Interviewer: How does a nanobody grip a surface that mixes lysine and arginine with exposed aromatic rings, when charges are costly to strip of water and rings need a close fit? That is the problem at this site on a sulfurtransferase from a Planctomycetaceae bacterium.

The target is: MTKWKRLTSTAGIAVLVLLGSGCGQNRFQQEVETEKVAVKLARHMAEGEYEVISTAELKVLLEKKPEMVLVDAMPYEASFRKQHISGAVQFLFPKGTMETWDSGETAGKSEEEYEALLGEDKDKLVVVYCGFTACGRSHNAALWARRKGYKNVKRYPGGIYAWKGMGLPTVAAE

The starting nanobody is: EVQLVESGGGLVQAGGSLRLSCVASGISIEDSAIAWYRQPPGNERDWVATIYGVIRLYADSVKGRFTVSRDNAKNTLYLQMNSLEPEDTATYYCWDEDDDIWGQGTLVTVSS

In silico complex, binder last:
């Protein structure tokens, strides 16, 4: 809990500035960081021409069991094997935007292997996610699904962290 | 290739302060979930703090004394440690959670 009045007192601020940055971040400075995350997401949505969904929306969607592919863009050994959303298939993407396909960033896998994972029906729902909202891996998963012609692509920005934050279960790979 | 390199450890008297650095390469710390852990002599690693997005989390034992921050231009994570106690003596590691990559650690010794 952040008490913004206590963090911004004039006398306390002067002393805390001398002690370094650890004491000086107030709710107004935190809003600048929140703005950076939000603006980056909005720009990614425009670049990738995909929609986004919330944790609550994804939960409802999965309960209806529509024909869809759910992609976990996290590393296999470090993340997917240990925890993922039930029914997800794994395909690694890098955190930074992958403007051209680089198999060195996708665990040696090709565009064609990603397309094969997603399947032949370009009209089916594709939902992609990674770890948390600031993580860029799922932007790449969504961007490249759109580039390969999939028409109904949604990114779940909250990822594993928000999923667990709502108390929803994860599974491990066998 | 992801690498994390900690520095800034050393000997400090109780009540003192120290700032640790964790320099990352092969990833962007701005887009990552990075944690500080510490391993006291002869003990298991204990979680200290985590930073991701706008979120900064701390173990109860360090709240109010330790602060995480990052400098995205230098791709560096910091741990500012104030009001150090002998119980803070440990090797401090940074950890990239989603790649499961650890740094080599930096030793902090707090003398009474």
């Amino acid at each position: 809990m952040t008490k913004w009045k206590r963090l911004t007192s004039t006398a306390g601020i002067a002393v805390l500035v001398l002690l370094g940055s650890g004491c000086g971040q107030n709710r107004f400075q935190q809003e600048v960081e929140t703005e950076k995350v939000a603006v980056k997401l909005a720009r990614h949505m425009a670049e990738g021409e995909y929609e986004v969904i919330s944790t609550a929306e994804l939960k409802v969607l999965l309960e209806k069991k529509p024909e869809m592919v759910l992609v976990d863009a996290m590393p296999y050994e470090a993340s997917f094997r240990k925890q993922h959303i039930s029914g997800a298939v794994q395909f690694l993407f890098p955190k930074g935007t992958m403007e051209t396909w680089d198999s060195g960033e996708t665990a040696g896998k090709s565009e064609e292997e990603y397309e094969a994972l997603l399947g032949e029906d370009k009209d089916k729902l594709v939902v992609v996610y990674c770890g948390f909202t600031a993580c860029g891996r799922s932007h790449n998963a969504a961007l490249w699904a759109r580039r390969k012609g999939y028409k109904n692509v949604k990114r779940y920005p909250g990822g594993i962290y928000a999923w667990k934050g709502m108390g929803l279960p994860t599974v491990a790979a066998e | 290739e992801v690498q994390l390199v900690e520095s800034g450890g050393g000997l400090v008297q109780a009540g003192g302060s120290l700032r640790l650095s964790c320099v990352a390469s092969g990833i962007s710390i701005e887009d990552s979930a990075i944690a500080w852990y510490r391993q006291p002599p002869g003990n298991e690693r204990d979680w200290v703090a985590t930073i991701y997005g706008v979120i900064r989390l701390y173990a109860d034992s360090v709240k109010g004394r330790f602060t995480v921050s990052r400098d995205n231009a230098k791709n560096t994570l910091y741990l500012q440690m104030n009001s150090l106690e002998p119980e803070d003596t440990a090797t401090y590691y940074c950890w990239d959670e989603d790649d499961d990559i650890w740094g080599q650690g930096t030793l902090v010794t707090v003398s009474s």

Designer: Structures and outcomes here are all computed, so every verdict on binding is a prediction from a modelled interface. Numbering runs sequentially along each chain, with no antibody scheme. Each step is compared with the baseline, the best design so far.

Interviewer: What do Asp96 to His and Asp98 to Tyr do to binding?

Designer: Predicted binding becomes much weaker. Both CDR3 aspartates form salt bridges with target Lys95, and Asp98 also pairs with target Arg137 and rests against Met74. The variant has no reliable placement. Lost charge and added bulk are both plausible causes.

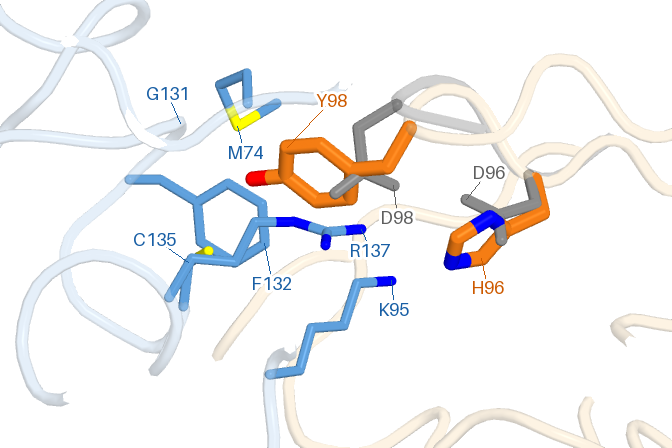
Asp96 to His and Asp98 to Tyr, overlaid on the earlier pose near Met74, Lys95 and Arg137, with old side chains gray, new ones orange and target residues blue. Only one of the repeated predictions is pictured each time, with dashes for its possible hydrogen bonds; the text goes by what most predictions agree on, which may be fewer bonds.

Interviewer: With Ala33 to Pro and Asp100 to Ser, is affinity gained or lost?

Designer: A great deal is lost, by prediction. Ala33 in CDR1 sits against target Phe132 and Tyr161, while Asp100 in CDR3 meets target Ala78 and pairs with Lys82. No dependable pose remains. Proline may distort the backbone, and serine cannot supply the charge.

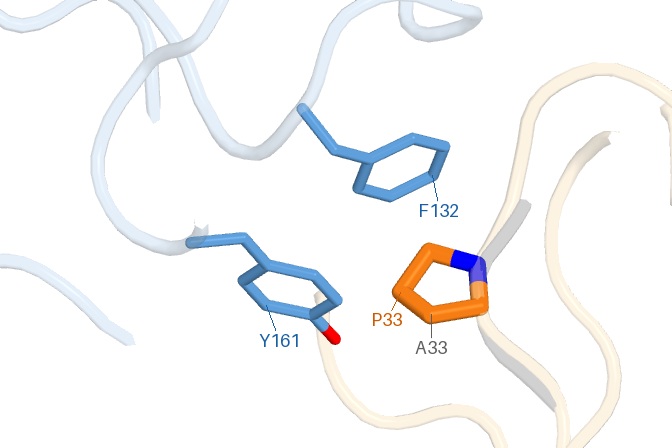
Ala33 to Pro, overlaid on the earlier pose beside target Phe132 and Tyr161.

Interviewer: How do Gly53 to Leu and Asp96 to Glu change affinity?

Designer: They are expected to lower it sharply, and the pose becomes uncertain. Gly53 in CDR2 just grazes target Phe132 and Ala134, perhaps leaving no room for leucine. Glutamate keeps the charge that pairs with target Lys95, but its extra length may misplace it.

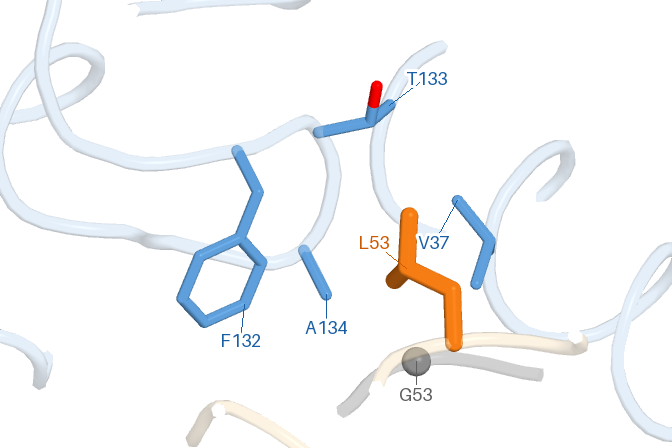
Gly53 to Leu near target Val37, Phe132 and Ala134.

Interviewer: Do Arg56 to Thr and Leu57 to Glu make a better binder?

Designer: No, it is predicted to be about the same. In CDR2, Arg56 only brushes target Gln25, and Thr56, Leu57 and Glu57 have no lasting contact. Binder Asp98 loses its bridge to target Arg137 but settles against Lys95, and binder Ala33 leaves target Tyr161, at little apparent net cost.

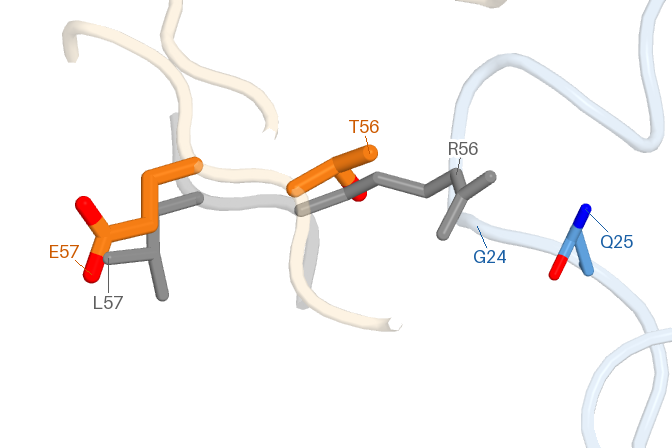
Arg56 to Thr and Leu57 to Glu near target Gly24 and Gln25.

Interviewer: Are Ser32 to Thr and Tyr52 to Phe beneficial, detrimental or neutral?

Designer: Strongly detrimental in the prediction. Ser32 in CDR1 hydrogen-bonds to target Lys95, and Tyr52 in CDR2 lies against target Phe132 and Tyr161. Adding a methyl to one and removing a hydroxyl from the other leaves no trustworthy pose. The contacts do not reveal which matters.

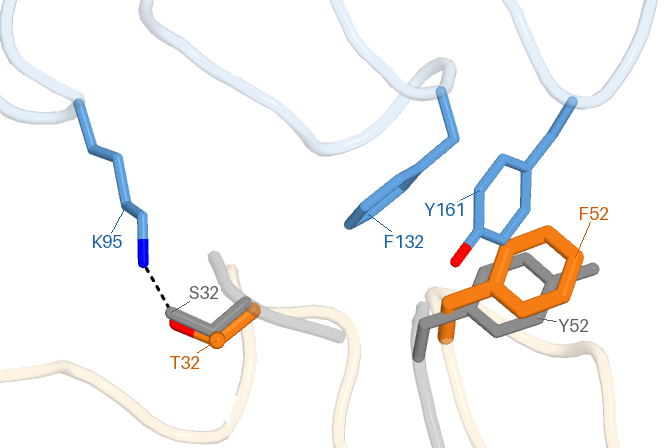
Ser32 to Thr and Tyr52 to Phe with target Lys95, Phe132 and Tyr161.

Interviewer: How would Tyr52 to Asn and Arg56 to Asn change engagement?

Designer: They weaken predicted engagement. Asn52 only skims the target rings that tyrosine covers, while Asn56 brushes target Gln25 as arginine does. Binder Val54 loses target Glu33 and Thr34, and Asp98 loses target Arg137. Binder Glu97 and Asp98 gain packing against target Tyr161 and Lys95, respectively. Reduced aromatic contact is a reasonable suspect.

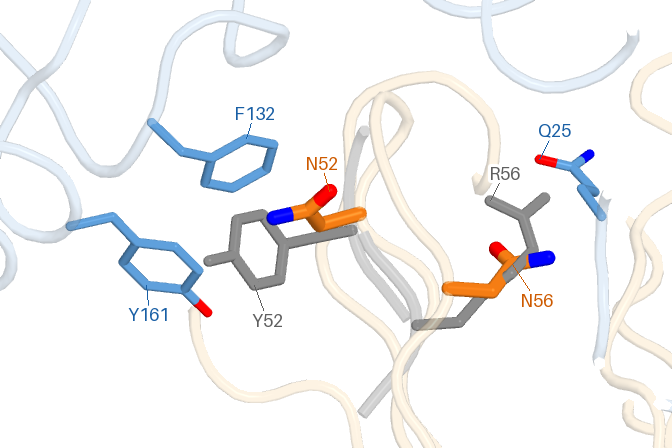
Tyr52 to Asn and Arg56 to Asn with target Gln25, Phe132 and Tyr161.

Interviewer: What follows from Asp31 to Phe with Tyr52 to Phe?

Designer: Modelled binding becomes far weaker, with no settled pose. Asp31 in CDR1 pairs with target Lys40 and leans on Lys95, and phenylalanine cannot form that salt bridge. But Phe52 also appears in an earlier large loss, so either swap could be responsible.

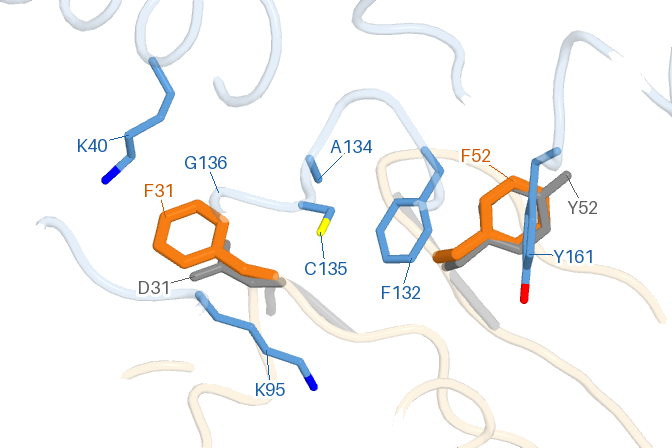
Asp31 to Phe and Tyr52 to Phe near target Lys40, Lys95, Phe132 and Tyr161.

Interviewer: Does a variant with Asp31 to Val and Ser32 to Arg gain or lose affinity?

Designer: It loses predicted affinity heavily and cannot be placed with confidence. Valine gives up the charge facing target Lys40. Arginine puts a long cation where serine bonds to target Lys95, probably inviting repulsion.

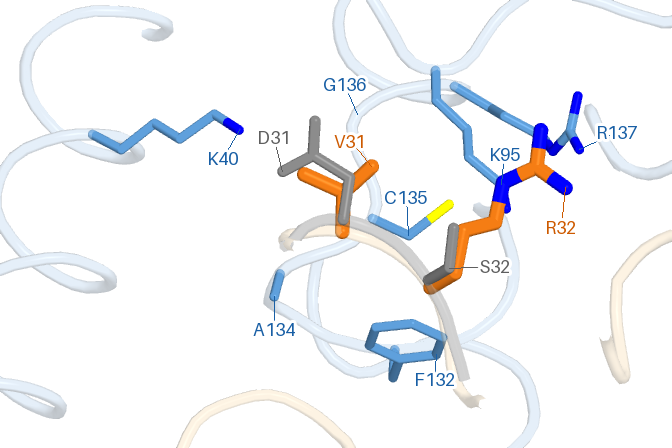
Asp31 to Val and Ser32 to Arg, overlaid on the earlier pose near target Lys40, Lys95 and Arg137.

Interviewer: How is affinity affected by Ile29 to Leu and Arg56 to Thr?

Designer: It is predicted to stay about the same. Neither residue at CDR1 position 29 holds a contact, and Thr56 drops only a glancing one with target Gln25. The earlier shifts at binder Ala33 and Asp98 recur, and Val54 leaves target Thr34, again apparently at little cost.

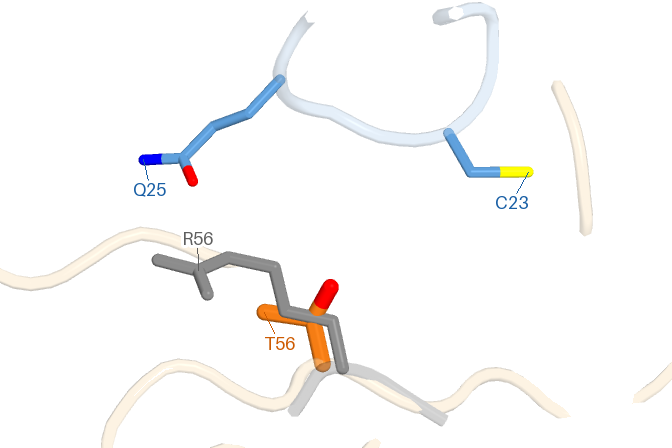
Arg56 to Thr near target Cys23 and Gln25.

Interviewer: Is the binder better with Val54 to Ile and Leu57 to Glu?

Designer: No, the prediction is essentially unchanged. Like valine, isoleucine in CDR2 rests against Glu33 and Thr34 on a target helix, so its extra carbon seems to add little. Position 57 still holds no contact.

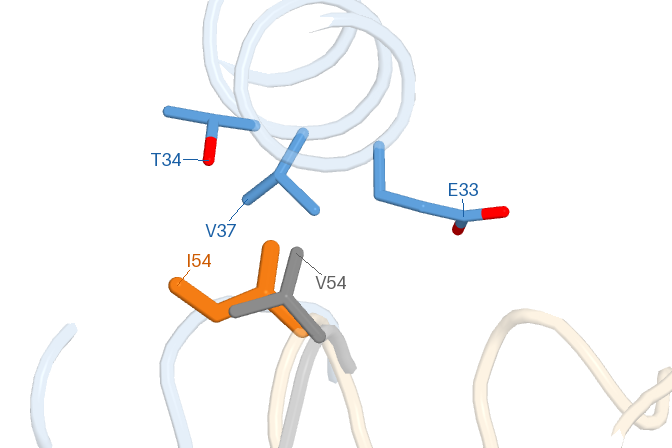
Val54 to Ile beside target Glu33, Thr34 and Val37.

Interviewer: Which label fits Tyr52 to Ile with Asp98 to Ser?

Designer: Detrimental, by a wide predicted margin, with no credible pose. Isoleucine lacks the flat ring that meets target Phe132 and Tyr161. Serine removes the bridges to target Lys95 and Arg137. I cannot separate their effects.

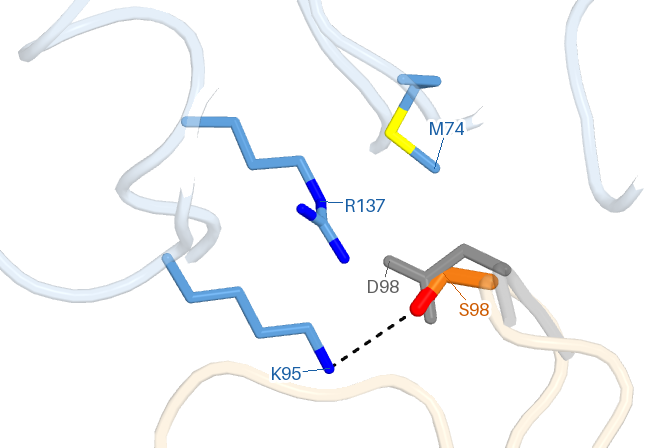
Asp98 to Ser with target Met74, Lys95 and Arg137.

Interviewer: What happens to engagement with Ala33 to Leu and Arg56 to Thr?

Designer: It weakens greatly in the model, and the placement becomes unreliable. Thr56, which gives up the light contact with target Gln25, is tolerated in other pairings. I therefore suspect leucine crowds target Phe132 and Tyr161 where alanine fits.

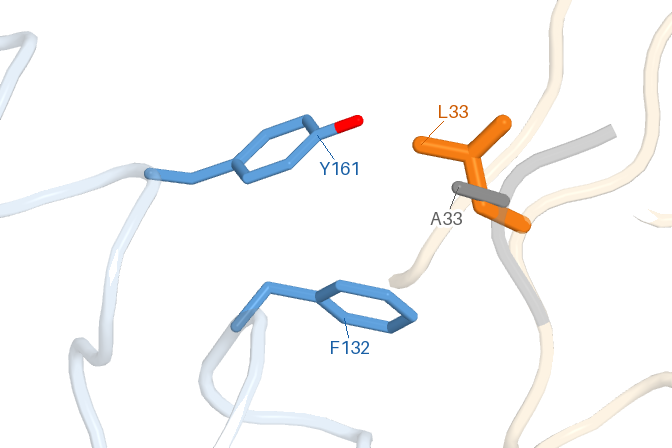
Ala33 to Leu beside target Phe132 and Tyr161.

Interviewer: What consequence do Glu30 to Arg and Tyr52 to Lys have?

Designer: Predicted binding becomes much weaker, without a dependable pose. Glu30 in CDR1 only grazes target Ala134, while Tyr52 covers the target's aromatic pair. The swaps remove a ring and add positive charge facing an already basic site, and either could hurt.

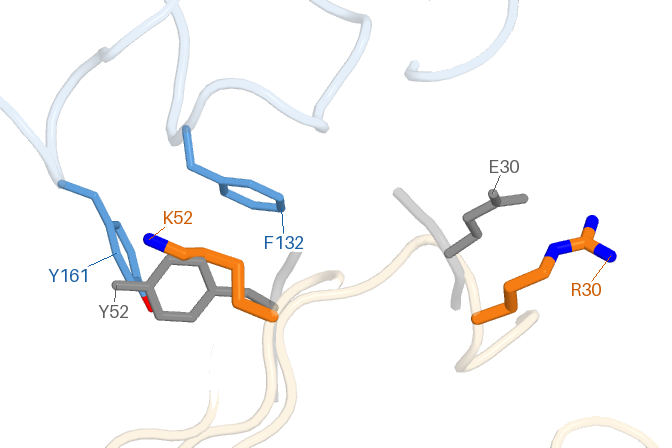
Glu30 to Arg and Tyr52 to Lys, shown with target Phe132 and Tyr161.

Interviewer: Is affinity gained or lost with Asp31 to Glu and Asp98 to Val?

Designer: It is gained, by prediction, and this becomes the baseline. Glu31 keeps the contacts with target Lys40 and Lys95 and adds hydrogen bonds to the backbone of target Gly96 and Gly136, plausibly through its longer reach. Val98 keeps target Met74 but gives up the salt bridges. So position 98 can do without charge here, though neither swap earns the credit alone.

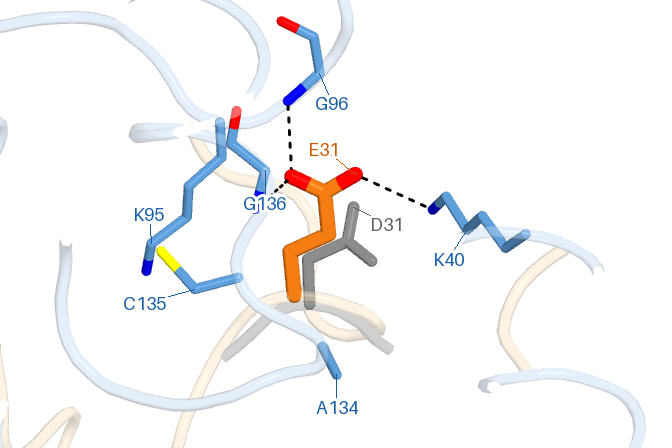
Asp31 to Glu with target Lys40, Lys95, Gly96 and Gly136.

Interviewer: How do Ile27 to Asp and Arg56 to Trp change affinity?

Designer: They are expected to raise it, and both enter the baseline. In CDR1, Ile27 hardly reaches target Lys95, whereas Asp27 lies against it and forms a salt bridge. Arg56, which pairs with target Glu33 in the preceding baseline, gives way to a broad ring resting on that residue. The new ion pair, the packing or both may explain the gain.

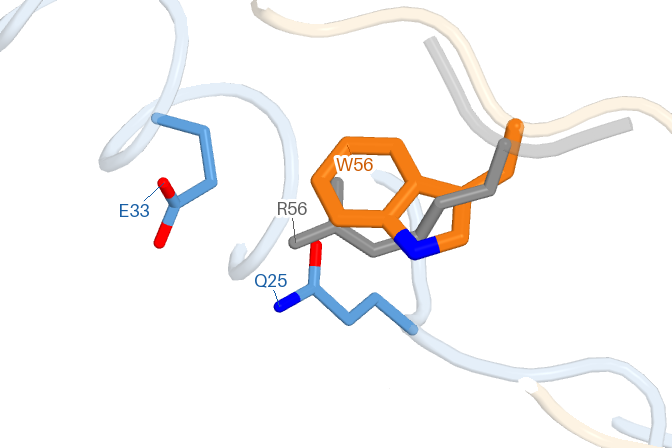
Arg56 to Trp with target Gln25 and Glu33.

Interviewer: Do Tyr58 to Arg and Asp99 to Asn make a better binder?

Designer: No, a much worse one is predicted, with no secure pose. Tyr58 in CDR2 has no lasting contact, but Asp99 in CDR3 bridges target Lys95 and Arg137. Asparagine keeps the shape without the charge, which makes it the likelier cause, though Arg58 could contribute.

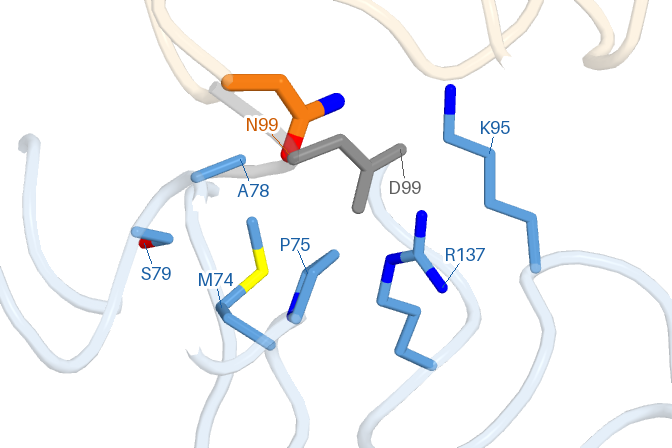
Asp99 to Asn near target Met74, Lys95 and Arg137.

Interviewer: How would you label Val98 to Lys with Asp100 to Glu?

Designer: Severely detrimental in the prediction, and the pose is uncertain. Val98 nestles against target Met74 and Tyr161 in this baseline, and lysine would bring positive charge close to target Lys95 and Arg137. Glu100 stays acidic but may disturb the fit with target Ala78 and Lys82.

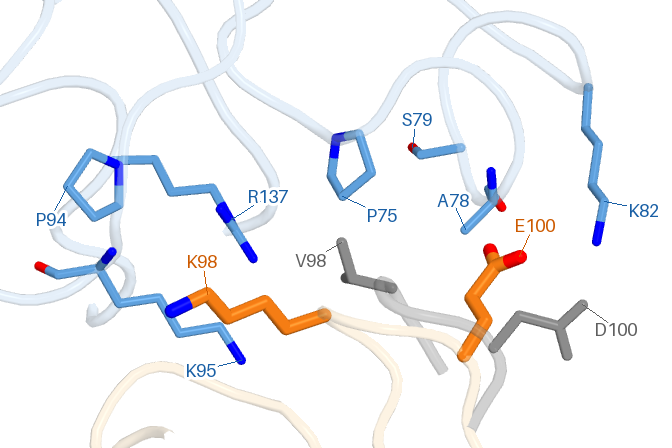
Val98 to Lys and Asp100 to Glu, overlaid on the earlier pose near target Ala78, Lys82, Lys95 and Arg137.

Interviewer: How would Val54 to Pro and Leu57 to Glu change engagement?

Designer: They strengthen predicted engagement, and both are kept. Pro54 meets target Glu33 and Thr34 as valine does, Glu57 holds no contact, and binder Glu30 gains a salt bridge with target Lys40. Since Glu57 appears in neutral pairings, proline may be helping by stiffening CDR2, but it is never tried alone.

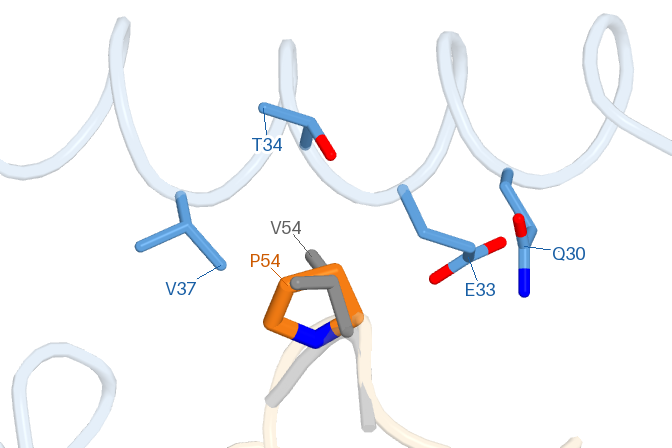
Val54 to Pro beside target Gln30, Glu33, Thr34 and Val37.

Interviewer: Which design is best overall?

Designer: That one, carrying Asp27, Glu31, Pro54, Trp56, Glu57 and Val98. It is predicted to bind far better than the start, with a confidently modelled interface.

Its sequence is: EVQLVESGGGLVQAGGSLRLSCVASGDSIEESAIAWYRQPPGNERDWVATIYGPIWEYADSVKGRFTVSRDNAKNTLYLQMNSLEPEDTATYYCWDEVDDIWGQGTLVTVSS

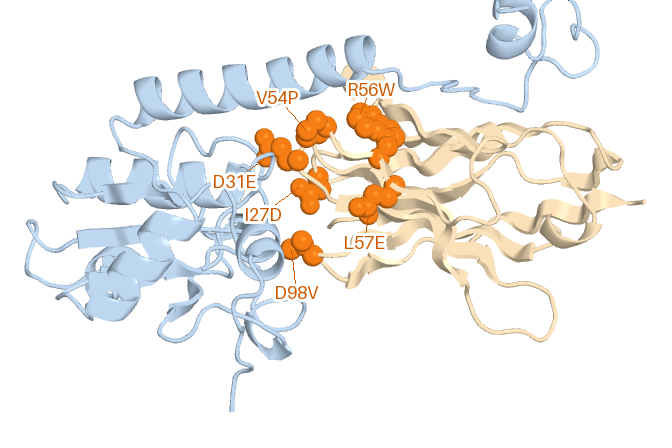
The final complex, with the target pale blue, the binder pale orange and side chains that differ from the start as orange spheres.

Interviewer: What does this target want from a binder?

Designer: The predictions favor acids around its basic residues. Binder Asp27, Asp96 and Asp99 pair with target Lys95, which Ser32 also hydrogen-bonds, and Asp99 reaches target Arg137. Binder Glu30 and Glu31 meet target Lys40, with Glu31 also bonding to the Gly136 backbone, and binder Asp100 meets target Lys82.

For target Phe132 and Tyr161, they favor a small Ala33 and an aromatic Tyr52, with Gly53 alongside and binder Glu97 hydrogen-bonding to Tyr161. Compact, nonpolar Val98 suits target Met74. Around target Glu33, they favor packing from Pro54 and Trp56, plus a salt bridge from framework Arg70.

They discourage new positive charge near the basic patch, bulk at binder positions 32, 33 and 53, replacing Tyr52, and altering Asp96, Asp99 or Asp100. Because the swaps come in pairs, each preference for a single position remains an inference.